Designing a minibinder against a DUF3168 domain-containing protein

Let us begin with a tryptophan. It sits on a strand of our target, a DUF3168 domain-containing protein, in a site otherwise made largely of loops, and our 74-residue minibinder lays two helices across it. Every structure and every effect on binding we discuss is computed rather than measured.

Here is the target: MVEAKIIAALGPLVNDRVYPDTATADTPLPFITFQRAGGAPLVYVDGTLPDKANARMQINVWGKGRAEVSRVMAAVEEALCSAPAFGLPLGGPIDRSDELTGFKGAQQDFSIWYERS

And here is the starting binder: SSEESEEKVKELKKLRKFVTEILDILFDIMYALAEYFDEKGNKKAVRKVLRAFNPIGKFLYALLEEIQEEIESQ

Modelled complex:
């Protein structure tokens, strides 16, 4: 599954702090969240599915400062665009901030092909 | 007629299978090329391979969606 590819590729960058959707409030920085941002897999009426599927995956990096976030996101892009994920970035990172915590973030989407299994 | 619809569905499923096979081959080629260049450390070539193949793959996937919609309309 595409989620496992992402966790395996990005875990080493953030001490395995890679989570689907959200992280708990006490999660140490930096951490990464991810979610599917587009495209449901095809489902045929007869119950068959193509072996190959594409996911648009949103990757979010959170950290204490902009320099840390930018460094981690650059490493994310390198990791996801290499073996085994071979994802394609769909634009550059978009800066985020959390005004309540003061934490800095970045968001970047990737097109990732995967085998359904 | 009902017989005409059944024959159309048969032909559309055959086409769907064929396009699916093309998508599988495309994926294999993309991965083989990307792995080759990644192993050599040629990050620029990896990115070019992914950029070239991604829209072709998305086109074939969209074509499968259209074929499936046509099957379901029968």
């Amino acid at each position: 599954m595409v989620e496992a590819k992402i966790i395996a590729a990005l875990g080493p960058l953030v001490n395995d702090r890679v989570y689907p959707d959200t992280a708990t409030a006490d999660t140490p920085l930096p951490f990464i969240t991810f979610q599917r941002a587009g495209g449901a897999p095809l489902v045929y009426v007869d119950g068959t599915l193509p072996d190959k599927a594409n996911a648009r995956m949103q990757i979010n990096v959170w950290g204490k400062g902009r320099a840390e976030v930018s460094r981690v996101m650059a490493a994310v892009e390198e990791a996801l665009c290499s073996a085994p994920a071979f994802g394609l970035p769909l634009g550059g990172p978009i800066d985020r901030s959390d005004e309540l915590t003061g934490f800095k973030g970045a968001q970047q989407d990737f097109s990732i092909w995967y085998e359904r299994s | 007629s009902s017989e005409e619809s059944e024959e159309k569905v048969k032909e559309l499923k055959k086409l769907r299978k064929f396009v699916t096979e093309i998508l599988d081959i495309l994926f294999d080629i993309m991965y083989a090329l990307a792995e080759y260049f990644d192993e050599k450390g040629n990050k620029k070539a990896v990115r070019k391979v992914l950029r070239a193949f991604n829209p072709i793959g998305k086109f074939l996937y969209a074509l499968l969606e259209e074929i499936q919609e046509e099957i379901e309309s029968q």

That tryptophan is target W113. Binder residues also gather around target F86 and along the target loop running from A40 to D51. Each trial mutates the best binder so far, which we call the reference.

Trial 1. For this binder, A34->Y + G57->A is predicted to hinder binding. On helix 1, the tyrosine reaches beyond target F86 to S82 and A83, while on helix 2 the alanine settles against target W113. But binder E35, D38 and V46 all lose F86, so the new ring may be crowding out its neighbours.

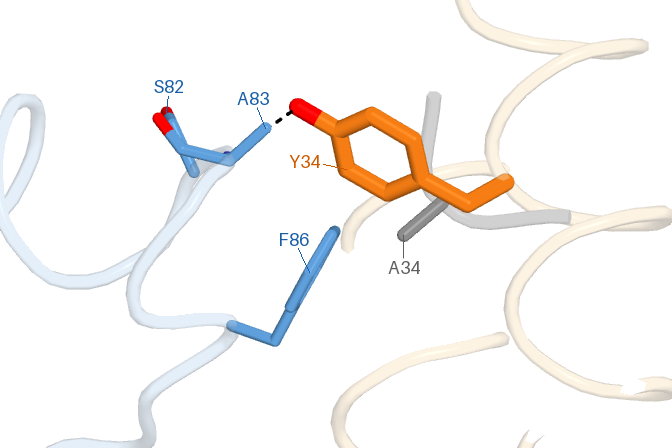
A34->Y beside target S82, A83 and F86, with the old side chain gray, the new one orange and target residues blue. The close-ups each come from a single predicted structure, whose polar contacts are dashed; the discussion ignores those that don't recur across predictions.

Trial 2. The binder bearing R16->Y + F27->D is predicted to perform like the reference, which stays. Position 16 trades target Y44 and a salt bridge to D46 for packing against V45. Position 27 keeps target K52 but leaves W113. New contacts from binder K13, T20 and L23 may offset the losses.

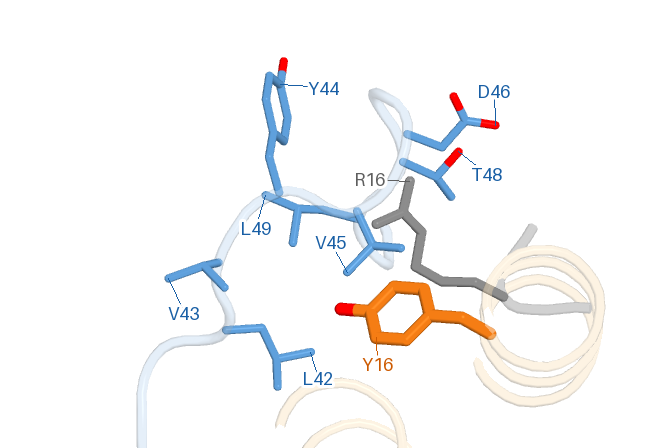
R16->Y along the target loop around Y44, V45 and D46.

Trial 3. If we introduce L50->K + L64->R, we expect far looser binding. These helix 2 leucines rest against target F86 and L42, respectively. The mutant cannot be placed reliably, so we can only infer that charges sit poorly against those hydrophobic partners.

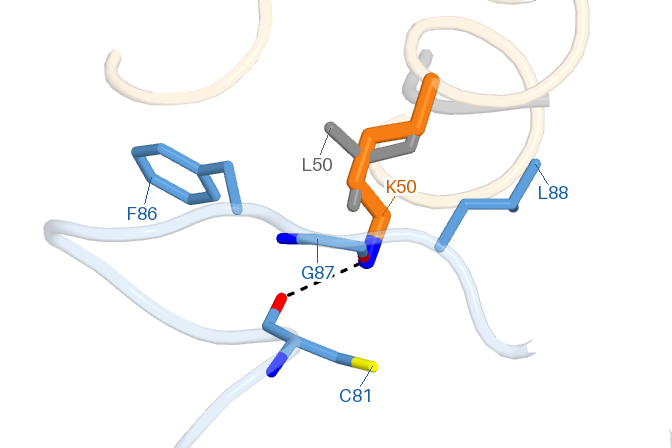
L50->K with target C81, F86, G87 and L88.

Trial 4. For this binder, N54->D + K58->L greatly helps predicted binding, and both mutations enter the reference. On helix 2, the aspartate keeps the asparagine's contact with target L88 and its hydrogen bonds to S111 and W113. The leucine lies against target W113, which the lysine only grazes. A charged acceptor may strengthen those bonds, and leucine plausibly suits the indole's nonpolar surface, but we cannot divide the credit.

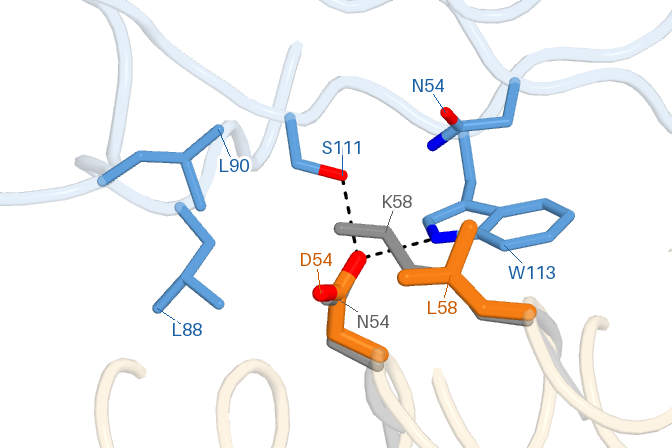
N54->D + K58->L with target L88, S111 and W113.

Trial 5. The binder bearing R16->F + G57->I is predicted to underperform the reference. Phenylalanine spreads over target V43, Y44, V45 and T48, and binder K13 takes over the salt bridge to target D46. Isoleucine meets target W113, while binder L23 and D24 lose their hold on target K52. As in trial 1, enlarging G57 accompanies a setback, perhaps because room there is scarce.

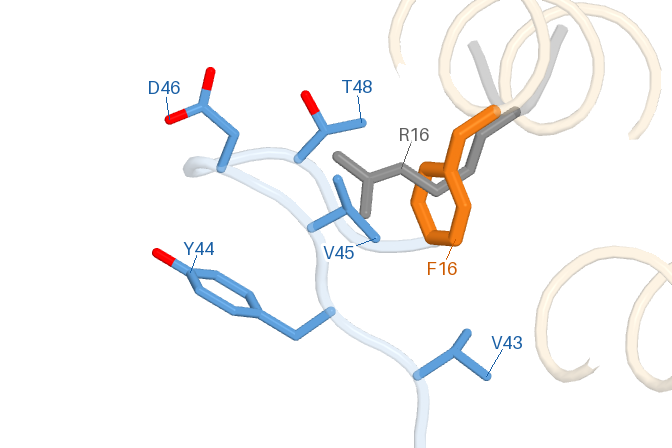
R16->F with target V43 through D46, and T48.

Trial 6. If we introduce D54->S + E72->D, what we see is much looser modelled binding. Serine retains the hydrogen bond to target W113 but gives up S111 and L88, and position 72, late in helix 2, slips off target V45. Both replacements may simply be too short.

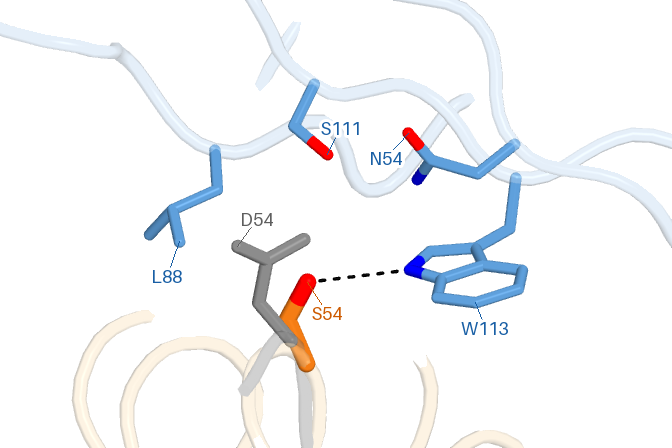
D54->S with target N54, L88, S111 and W113.

Trial 7. For this binder, L23->E + E72->D severely hinders predicted binding. The positions keep their respective target partners, K52 and V45, although binder F27 loses target Y114 and E115. The glutamate gains no salt bridge for its charge, but the contacts hardly explain so large a drop.

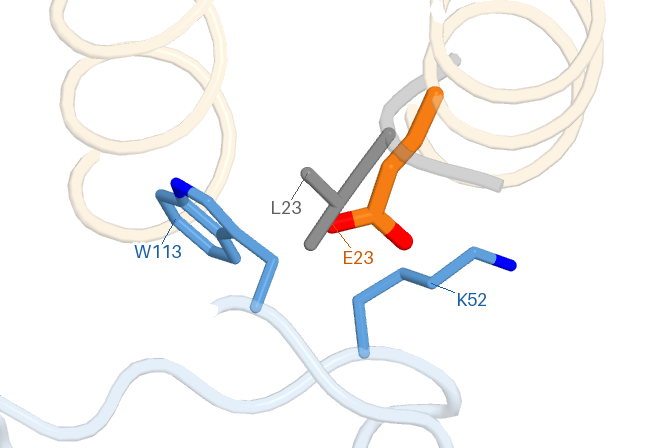
L23->E with target K52 and W113.

Trial 8. The binder bearing F27->H + F53->I is predicted to outperform the reference, and replaces it. Histidine holds target K52 and W113 while releasing Y114 and E115, and position 53 withdraws from target W113. Meanwhile binder K13, L23 and D24 gain contacts with target D46, P50 and the D51 backbone. Smaller side chains may let helix 1 settle onto that loop, though either mutation could be responsible.

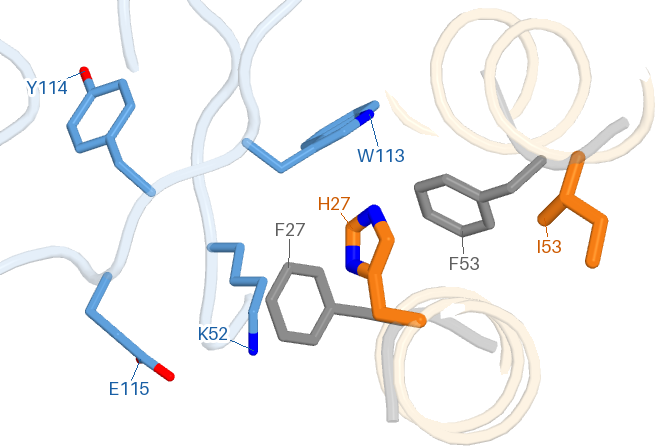
F27->H + F53->I with target K52, W113, Y114 and E115.

Trial 9. If we introduce H27->A + Y31->F, we expect steady binding, so the reference stands. Alanine keeps target K52 but loses W113. One turn along helix 1, phenylalanine preserves the tyrosine's contacts with target K52 and F86 and adds W113, perhaps filling in for the missing histidine.

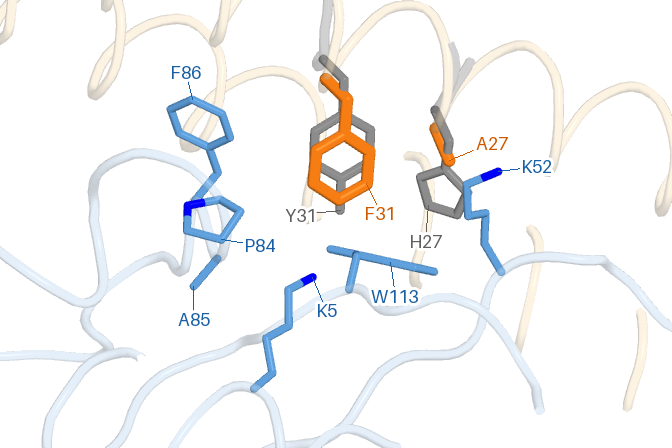
H27->A + Y31->F with target K52, F86 and W113.

Trial 10. For this binder, T20->L + M30->Q is computed to hinder binding badly. Position 20 still meets target P50, and position 30 still only brushes target W113. Yet binder R16 and D24 lose hydrogen bonds to the target backbone, and L23 leaves target P50. Helix 1 may shift, but we cannot say which mutation would move it.

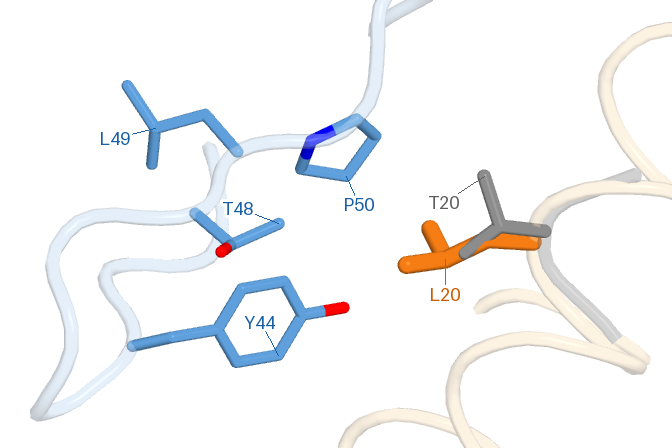
T20->L with target Y44, T48, L49 and P50.

Trial 11. The binder bearing R16->Y + R47->N falls far below the reference in predicted binding. Position 16 exchanges target Y44 and D46 for V45 and T48. On helix 2, the short, neutral asparagine forfeits a salt bridge to target E77 and packing against C81 and P89. Since R16->Y is tolerated in trial 2, suspicion falls on R47->N, although the backgrounds differ.

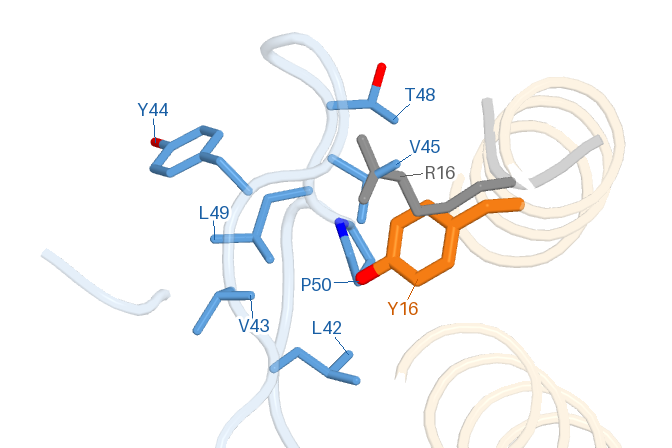
R16->Y with target Y44, V45, T48 and P50.

Trial 12. If we introduce Y31->Q + L64->K, the prediction is far looser binding. Glutamine keeps target F86 but loses K52. Lysine stays on target L42 and swaps P50 for a salt bridge with D51, while binder K13 loses its bridge to target D46. New charge pairing apparently cannot make up for the lost ring and hydrophobic packing.

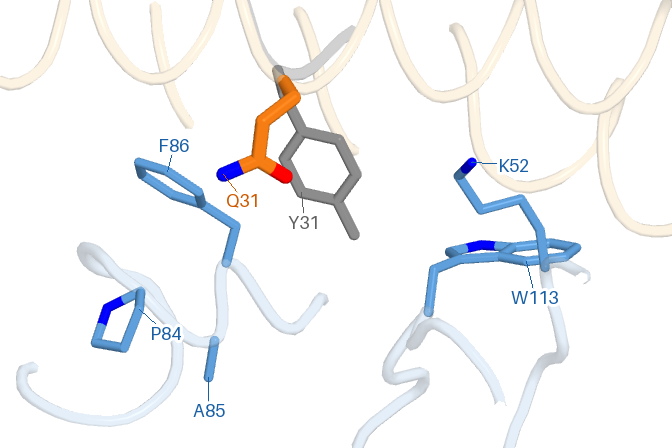
Y31->Q with target K52, F86 and W113.

Trial 13. For this binder, Y31->Q + L58->N sharply hinders modelled binding. This time glutamine loses target K52 and scarcely reaches F86, while asparagine only skims the leucine's partners, target N54 and W113. Both swaps put a polar amide beside an aromatic ring, and the lost packing is the likely cost.

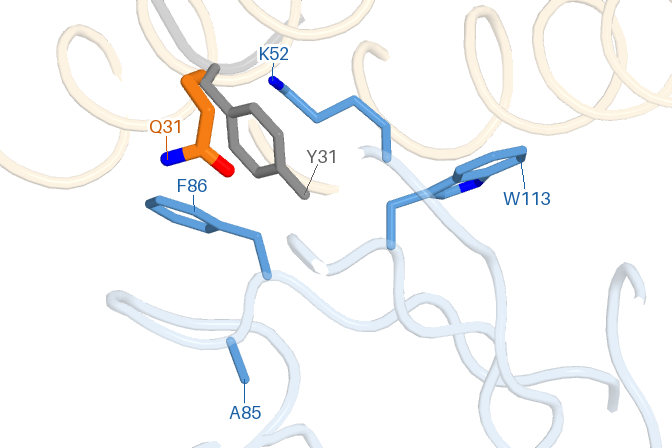
Y31->Q with target K52, A85, F86 and W113.

Trial 14. The binder bearing Y31->V + A34->M is expected to trail the reference by a wide margin. Valine holds neither target K52 nor F86, and methionine merely keeps alanine's contact with F86. Extra bulk at 34 seems no substitute for a ring at 31, and may itself be unwelcome.

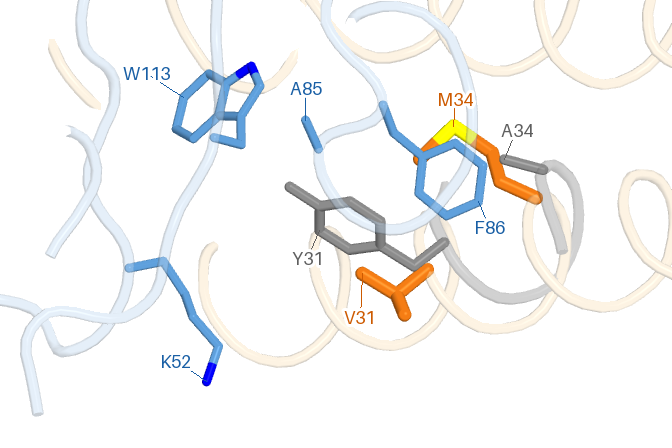
Y31->V + A34->M with target K52, A85, F86 and W113.

Trial 15. If we introduce V46->F + Y61->W, we see much looser computed binding. Phenylalanine extends from target F86 to C81 and S82, as binder D38 loses F86. Tryptophan adds target P41 and P50 but lacks the tyrosine's hydrogen bond to the L42 backbone. These larger residues touch more of the target, yet probably fit it less well.

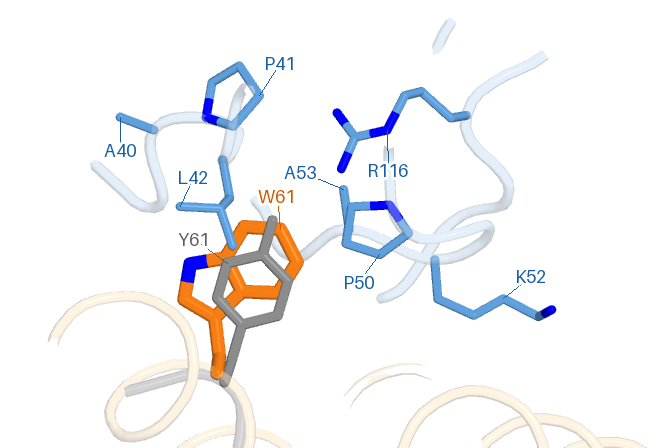
Y61->W with target P41, L42, P50 and A53.

Trial 16. For this binder, L50->I + L58->P is predicted to hinder binding greatly. Isoleucine keeps target F86 and adds L88, whereas proline keeps target N54 but loses W113. Proline also lacks the backbone hydrogen that a helix relies on, making it the likelier culprit.

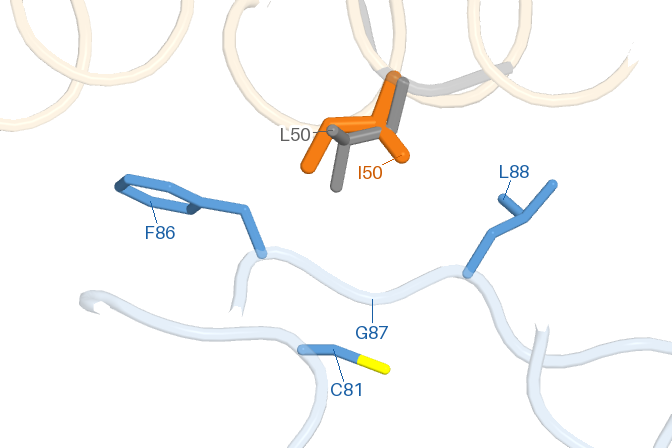
L50->I with target C81, F86, G87 and L88.

Trial 17. The binder bearing H27->F + Y31->F is predicted to fall well short of the reference, a large loss. Position 27 keeps target K52 and W113, while position 31 keeps F86 and trades K52 for W113. Binder K13 and R16 lose bonds to target D46. This design differs from trial 9 only at 27, so alongside F31, phenylalanine does far worse than alanine, possibly through crowding.

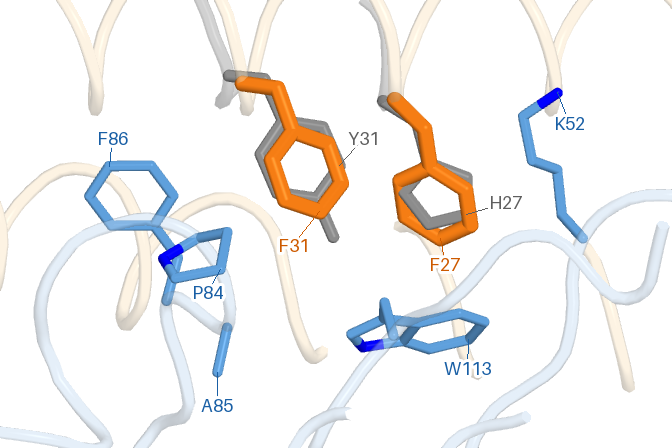
H27->F + Y31->F with target K52, F86 and W113.

Our best design is therefore the one from trial 8, carrying F27->H + F53->I + N54->D + K58->L. It is predicted to bind far better than the start, and its interface is modelled with confidence.

Here is its sequence: SSEESEEKVKELKKLRKFVTEILDILHDIMYALAEYFDEKGNKKAVRKVLRAIDPIGLFLYALLEEIQEEIESQ

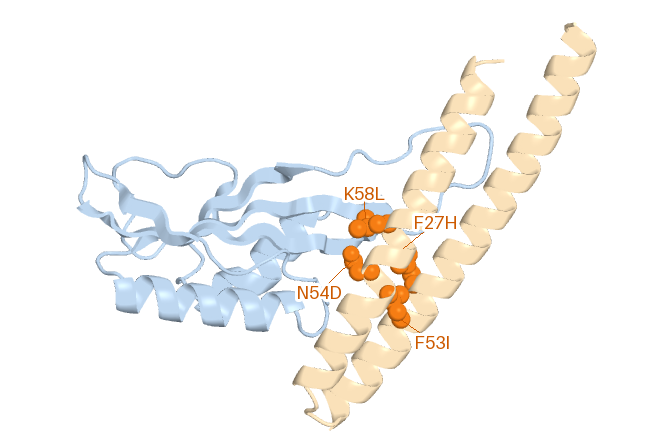
The final complex, with the target pale blue, the binder pale orange and the side chains that differ from the start as orange spheres.

So what does this target want? Most mutations are seen only in pairs, so our answer is largely inference. Around target W113, the predictions favor an aspartate at binder position 54, bonding to that tryptophan and to target S111, with a hydrophobic leucine at 58. They favor tyrosine at 61, which also bonds to the target backbone, and histidine at 27 paired with isoleucine at 53.

Around target F86, they favor an aromatic ring at binder position 31 and modest aliphatic side chains at 34, 46 and 50. Leucine at 64 covers target L42 and P50. Positive charges complete the interface, with binder K13 and R16 facing target D46, K43 facing target E78, and R47 facing target E77, although R16 can be replaced in one setting.

Finally, the predictions argue against charges at binder positions 23, 50 and 64, added bulk at 34, 46, 57 and 61, phenylalanines at both 27 and 31, short replacements at 47 and 54, and proline within helix 2.